Editing a minibinder against a Fodinibius rhodanese-like protein

The target, a rhodanese-like domain-containing protein from Fodinibius: MQRISATHLHDRMTSENRPVLINALSEEAFEAKRIPGSINITEHNLECATNVIPDKDQDIVVYCANADCDASPKLAEKLTEMGYNNVWDFEEGLAGWRSEGYRLTGTDVS

The starting binder, 87 residues long: NFEEYSESQREKMRRVLRILMKRVVIIYEEYGDDIDEDEVFQMARRLLNRLAGGSFSDETKRFILRNVKIYIQYEFSNARQEREEQQ

Modelled complex:
């Protein structure tokens, strides 16, 4: 399992080589608070990935709430099993992103 | 579940999905910042109902629309982020 830090992810998201950023939390949690540029895919709608991300060589980063959250590493593992070749886990998730002072978006963000 | 469908039905669903995703891009190109994601979703939902008539169950339509919603998230979030960075 490949891992990426908050600062490296932030640099990637502001570059020409932006990965597809997947929030593995519930739709409710995603709408409330997320990293800008995220899309919402969970194990319950995982089949959507093949339709939305047809390129198996696309760089993908998955995250959830914090380092104790298992949703992102589990989803990253399932994406790899589906044939995606460049899947990364942003293990620190929303907590790590916020800890670096980076912007979040959503209905609960002031 | 997508796997519960016959291969013929899955191919029809994929074809309709591709049409809807292409339509999402066209809507964004036409309206730009003047339209929000929910309105794009409703336009896509109306097009699905027109294309499918009665040939898809409500469950099948919901499955297709989940895919469209995620695609809208991708297209509009990335486009808005790119525009902000250019300024």
């Amino acid at each position: 399992m490949q891992r990426i830090s908050a600062t490296h992810l932030h640099d990637r998201m502001t570059s020409e080589n932006r990965p597809v950023l997947i929030n593995a939390l519930s739709e409710e949690a995603f709408e409330a608070k997320r990293i800008p540029g995220s899309i919402n895919i969970t194990e319950h709608n995982l089949e959507c990935a093949t339709n939305v991300i047809p390129d198996k060589d696309q760089d993908i980063v998955v995250y959830c709430a914090n380092a104790d959250c298992d949703a992102s590493p589990k989803l990253a593992e399932k994406l790899t099993e589906m044939g995606y070749n460049n899947v990364w886990d942003f293990e620190e998730g929303l907590a790590g992103w916020r800890s670096e002072g980076y912007r979040l978006t959503g209905t609960d963000v002031s | 579940n997508f796997e519960e469908y016959s291969e013929s039905q899955r191919e029809k669903m994929r074809r309709v999905l591709r049409i809807l995703m292409k339509r999402v891009v066209i809507i964004y190109e036409e309206y730009g910042d003047d339209i929000d994601e929910d309105e794009v979703f409703q336009m896509a939902r109306r097009l699905l109902n027109r294309l499918a008539g009665g040939s898809f169950s409500d469950e099948t339509k919901r499955f297709i629309l989940r895919n469209v919603k995620i695609y809208i998230q991708y297209e509009f979030s990335n486009a808005r982020q790119e525009r902000e960075e250019q300024q």

The site centers on the target's hydrophobic Ile39, Ile41, Cys48 and Val52. Asn45, Glu47 and Asn51 lie toward one end, Arg18 and Gly37 toward the other, and Glu27 and Phe30 along one side. The binder lays its third helix across this surface, with Leu17 reaching in from its first helix. All structures and binding changes here are a computer model's predictions, not measurements. Each mutant is made from the running best and compared with it.

The first mutant is Q81A. The binder's Gln81 rests against the target's Arg18 and hydrogen bonds to it. The edit is computed to be neutral and is not kept. Ala81 only grazes the target's Arg18 and Gly37, while the binder's Arg80 and Glu84 gain hydrogen bonds to the target's Ser38 backbone and Thr105, respectively. Either the glutamine contributes little or these contacts make up for it.

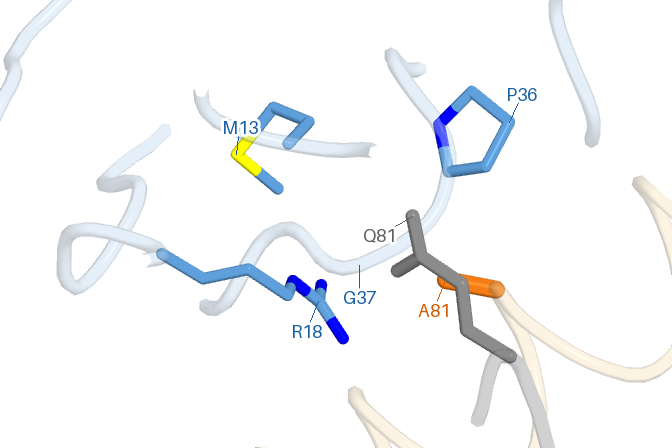
Q81A with the target's Met13, Arg18, Pro36 and Gly37; in all close-ups the old side chain is gray, the new one orange and the target's residues blue. Each close-up shows one of several predicted models, with close polar atoms joined by dashes; a bond that most other predictions lack is treated as absent in the text.

N67L replaces a binder asparagine that touches the target's Cys48 and hydrogen bonds to its Asn51. The change is computed to be unfavorable, and the starting design stays. The model cannot place this mutant reliably. Leucine is close to asparagine in size but has no polar group, so the lost hydrogen bond is a likely cause.

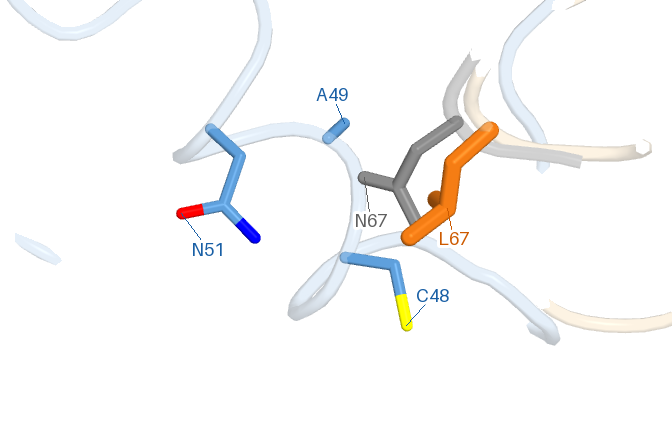
N67L with the target's Cys48, Ala49 and Asn51.

R66M changes the binder's Arg66, which only brushes the target's Asn45. This edit is computed to be favorable and gives a new running best. Met66 settles against the target's Asn45 and Cys48. A flexible, uncharged side chain probably suits the rim of the hydrophobic patch better than arginine, whose charge is costly to bury.

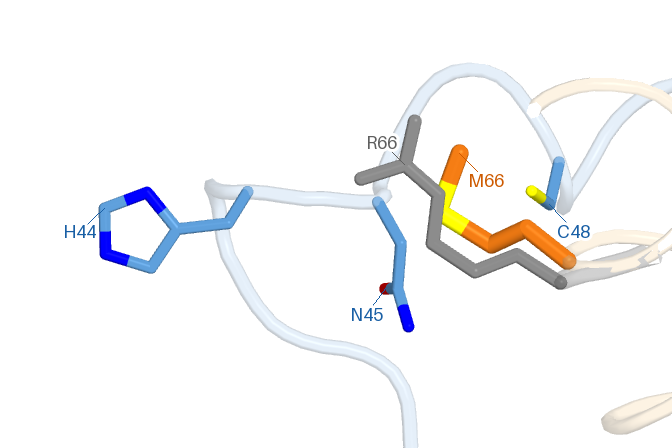
R66M with the target's His44, Asn45 and Cys48.

I70Y alters the middle of the interface, where the binder's Ile70 contacts the target's Ile39, Ile41, Asn45, Cys48 and Val52. The computed effect is strongly unfavorable, and the edit is dropped. No dependable bound arrangement emerges. Tyrosine's long, rigid ring and polar tip probably do not fit among these closely grouped side chains.

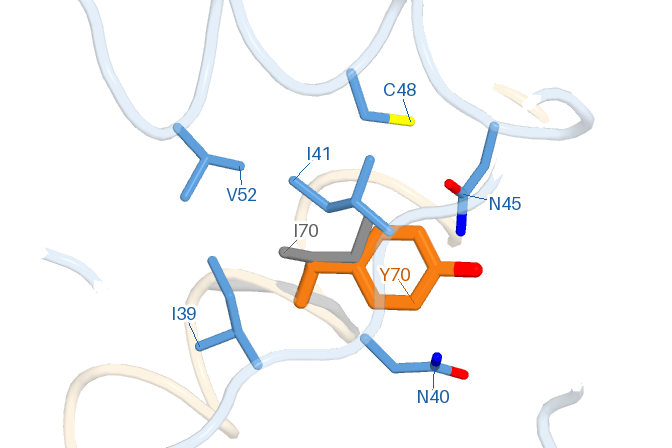
I70Y, laid onto the earlier design's pose, with the target's Ile39, Asn40, Ile41, Asn45, Cys48 and Val52.

In S77L, the binder gives up a serine that sits against the target's Gly37 and hydrogen bonds to its Arg18. The mutant is computed to be unfavorable and is set aside. Leu77 still meets Gly37 but makes no hydrogen bond. Elsewhere, the binder's Phe2 reaches the target's Glu47 and its Tyr74 reaches Val20. The helix passes close to the target's backbone at Gly37, so extra bulk may shift it.

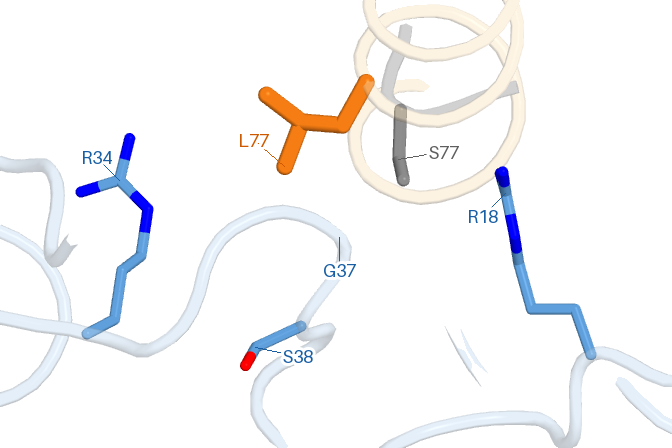
S77L with the target's Arg18, Arg34, Gly37 and Ser38.

Next comes Q73S. The binder's Gln73 lies against the target's Phe30 and Ile39 and hydrogen bonds to the backbone of Asn40. Shortening it is computed to be highly unfavorable, so Gln73 stays. The mutant's placement on the target is uncertain. Serine is polar, but probably too short to reach that backbone or cover the hydrophobic neighbors.

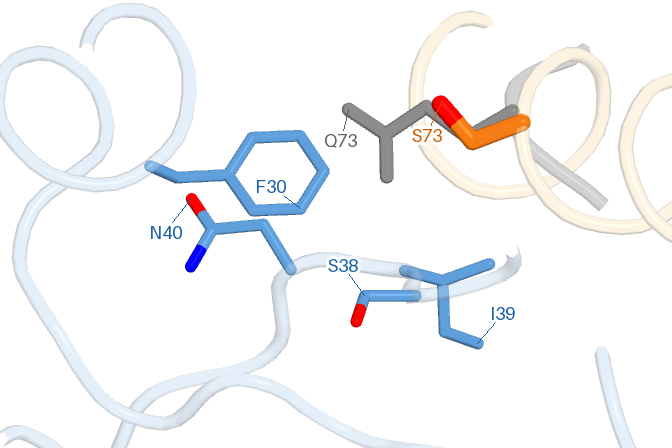
Q73S with the target's Phe30, Ser38, Ile39 and Asn40.

L17E+Q73N changes the same glutamine along with the binder's Leu17, which touches the target's Asn51. Together they are computed to be very unfavorable, and neither is kept. Again the model finds no trustworthy complex. Asparagine holds its amide one carbon closer to the helix and may fall short of the target's Asn40, while glutamate puts a charge at a nonpolar contact. Either edit or both could be responsible.

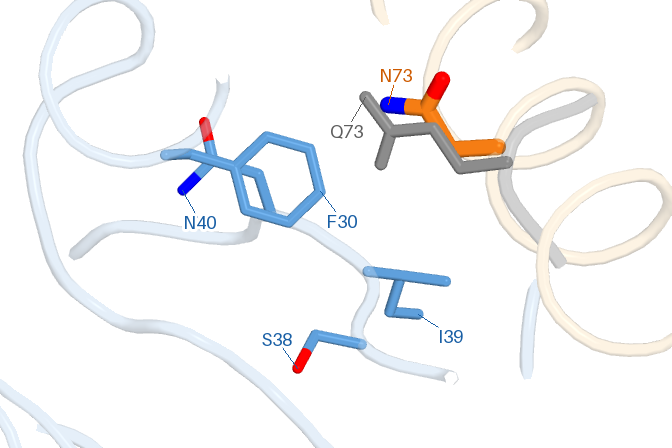
Q73N with the target's Phe30, Ser38, Ile39 and Asn40.

Q73L puts a hydrophobic side chain where the binder's glutamine meets the target's Phe30, Ile39 and Asn40. This too is computed to be strongly unfavorable and is discarded, with no reliable docking to inspect. Leucine might suit Phe30 and Ile39, but it cannot hydrogen bond to Asn40. Taken with the serine result, this suggests that the position needs both reach and a polar tip.

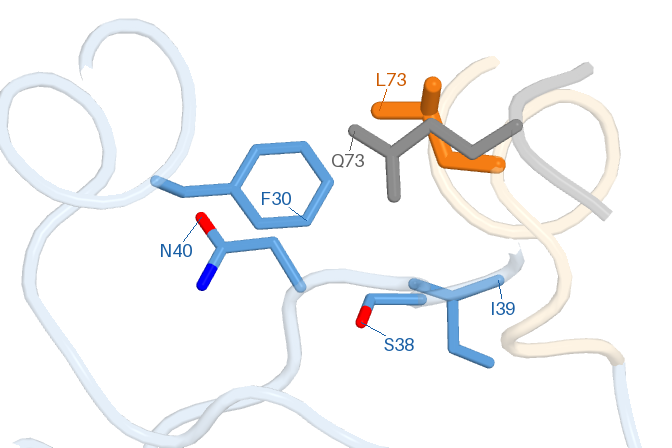
Q73L, laid onto the earlier design's pose, with the target's Phe30, Ser38, Ile39 and Asn40.

N67F returns to the binder's Asn67, which in the running best touches the target's Cys48 and Asn51 and hydrogen bonds to the latter. The computed change is highly unfavorable, so the asparagine remains. The model cannot settle on how this mutant sits. Like leucine, phenylalanine gives up the hydrogen bond, and its larger ring may also crowd the target's helix.

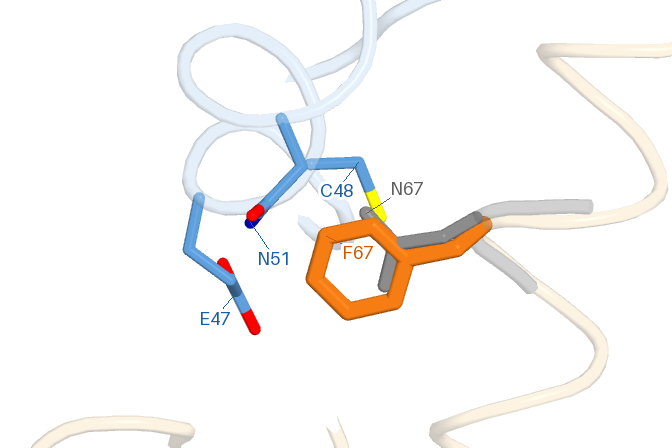
N67F with the target's Glu47, Cys48 and Asn51.

I70L+N78E pairs an edit at the binder's Ile70, set in the hydrophobic patch, with one at Asn78, which hardly reaches the target's Arg18. The pair is computed to be favorable, and both enter the running best. Leu70 keeps the contacts with the target's Ile39, Ile41, Cys48 and Val52, though not Asn45, and Glu78 forms a salt bridge with Arg18. Better shape fit and charge pairing are both plausible reasons, and this mutant cannot separate them.

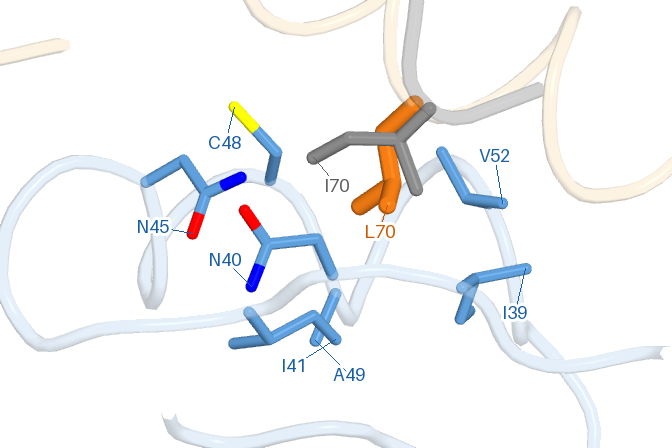
I70L with the target's Ile39, Asn40, Ile41, Asn45, Cys48, Ala49 and Val52.

S77T adds a methyl group to the binder's Ser77, which now touches the target's Gly37 and hydrogen bonds to its backbone. The edit is computed to be unfavorable and is not carried forward. Thr77 stays against Gly37 but loses the bond, while the binder's Tyr74 gains contact with the target's Val20. In this close space, the branch may keep the hydroxyl from pointing the same way.

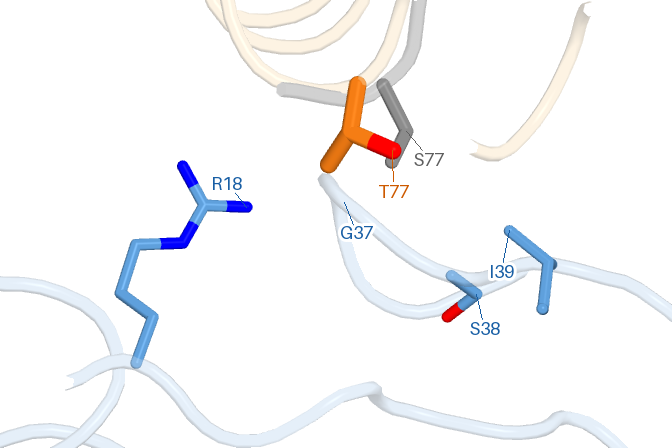
S77T with the target's Arg18, Gly37, Ser38 and Ile39.

Q81A+E85R edits the end of the binder's third helix. Gln81 here skims the target's Met13, Thr14, Arg18 and Pro36, while Glu85 touches Thr14 and forms a salt bridge with Arg18. The computed result is essentially unchanged, and so is the running best. Ala81 rests on the target's Arg18, and Arg85 meets Glu16 and hydrogen bonds to the Ser15 backbone. The binder's Tyr74 gains its contact with the target's Val20, while Ser77 loses its bond to Gly37. This end of the helix seems able to trade one set of contacts for another.

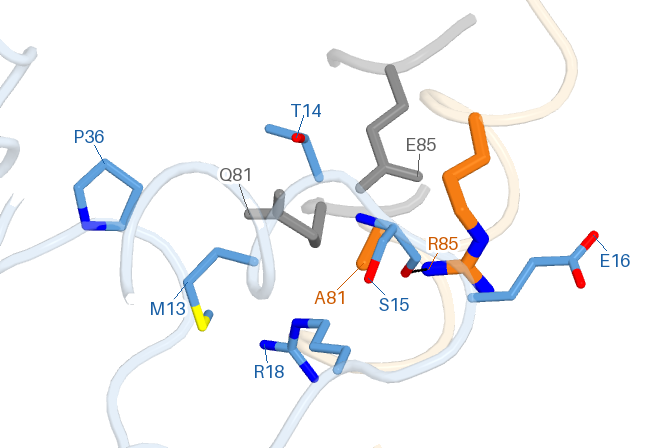
Q81A+E85R with the target's Met13, Thr14, Ser15, Glu16, Arg18 and Pro36.

S77L now appears on the updated binder, whose Ser77 still touches the target's Gly37 and bonds to its backbone. This time it is computed to be strongly unfavorable, and the serine is retained. Leu77 touches Gly37 without the bond. The binder's Phe2 backbone gains a hydrogen bond to the target's Glu47, as does its Arg80 to the Ser38 backbone. However, the binder's Met66 loses contact with the target's Cys48, and Asn67 no longer lies snugly against Asn51. Such distant changes suggest that the bulk displaces the whole helix.

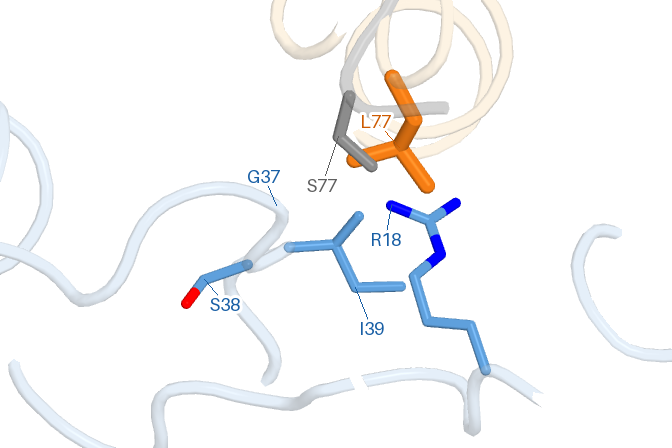
S77L with the target's Arg18, Gly37, Ser38 and Ile39.

F63W enlarges the binder's Phe63, which leans on the target's Glu47. The larger ring is computed to be favorable and joins the running best. Yet Trp63 makes only glancing contact with the target's Glu47 and Asn51, so the contacts do not explain the gain.

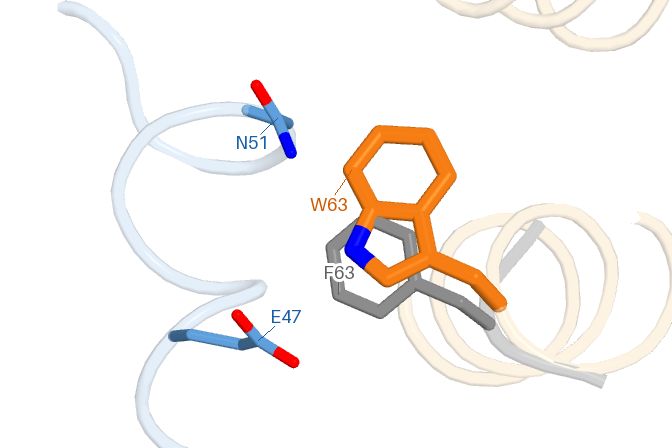
F63W with the target's Glu47 and Asn51.

E75Q+S77T changes the binder's Glu75, which has no consistent contact with the target, and Ser77, which now touches the target's Gly37 without a hydrogen bond. The combination is computed to be neutral and is left behind. Gln75 also makes no lasting contact, Thr77 stays on Gly37, and the binder's Arg80 gains a hydrogen bond to the target's Ser38 backbone. Threonine may cost less when there is no serine bond to lose, although E75Q could be masking a penalty.

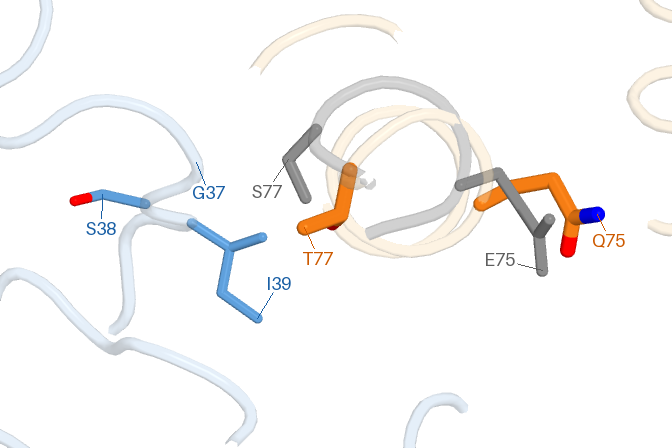
E75Q+S77T with the target's Gly37, Ser38 and Ile39.

L70I restores the binder's original residue in place of Leu70, which contacts the target's Ile39, Ile41, Cys48 and Val52. The reversal is computed to be unfavorable, so leucine stays. Ile70 holds on to Ile41 and Val52 but loses Ile39 and Cys48. Leucine branches farther from the backbone, which probably lets it spread across the patch better. Because Glu78 is present on both sides of this comparison, it supports Leu70 in its own right and leaves the value of N78E unknown.

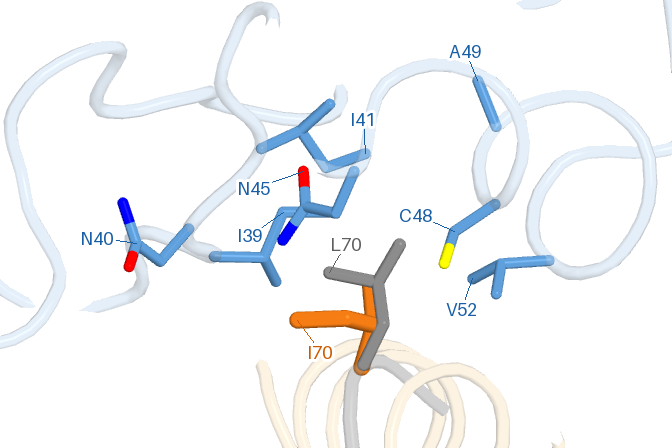
L70I with the target's Ile39, Asn40, Ile41, Asn45, Cys48, Ala49 and Val52.

The best design overall carries F63W+R66M+I70L+N78E. The model is confident in its interface and predicts much better binding than for the starting design.

Its sequence is: NFEEYSESQREKMRRVLRILMKRVVIIYEEYGDDIDEDEVFQMARRLLNRLAGGSFSDETKRWILMNVKLYIQYEFSEARQEREEQQ

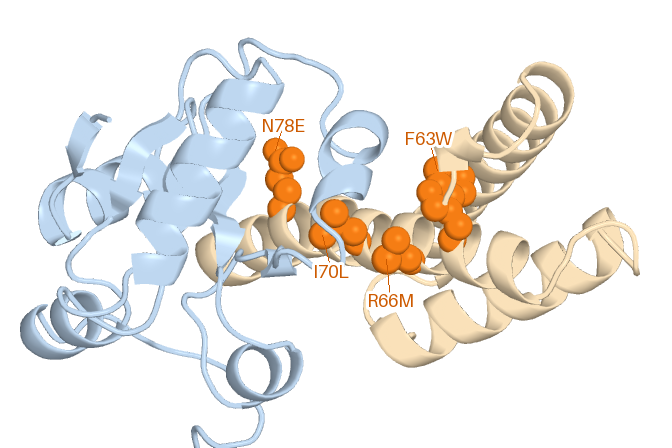
The final complex, with the target pale blue, the binder pale orange and the side chains that differ from the start as orange spheres.

Against this target, the predictions favor a helix with nonpolar side chains over the central patch and specific hydrogen bonds on either side. Binder position 70 prefers leucine against the target's Ile39, Ile41, Cys48 and Val52, and position 66 prefers methionine to arginine beside Asn45, Glu47 and Cys48. The binder's Asn67 supplies a compact amide for the target's Asn51, and Gln73 a longer one that passes Phe30 and Ile39 to reach the Asn40 backbone. Position 77 does best kept small, as serine, against the target's Gly37. Tryptophan is favored at 63 for unclear reasons, while the helix end around 81 and 85 appears tolerant.

Other contacts in the final model were never tested alone. The binder's Lys69 pairs with the target's Glu27, Tyr71 touches Val52, Tyr74 covers Val20, Val52 and Ile53, and Leu17 meets Asn51. The predictions argue against tyrosine at binder position 70, hydrophobic replacements at 67 or 73, a shorter side chain at 73, and bulk at 77.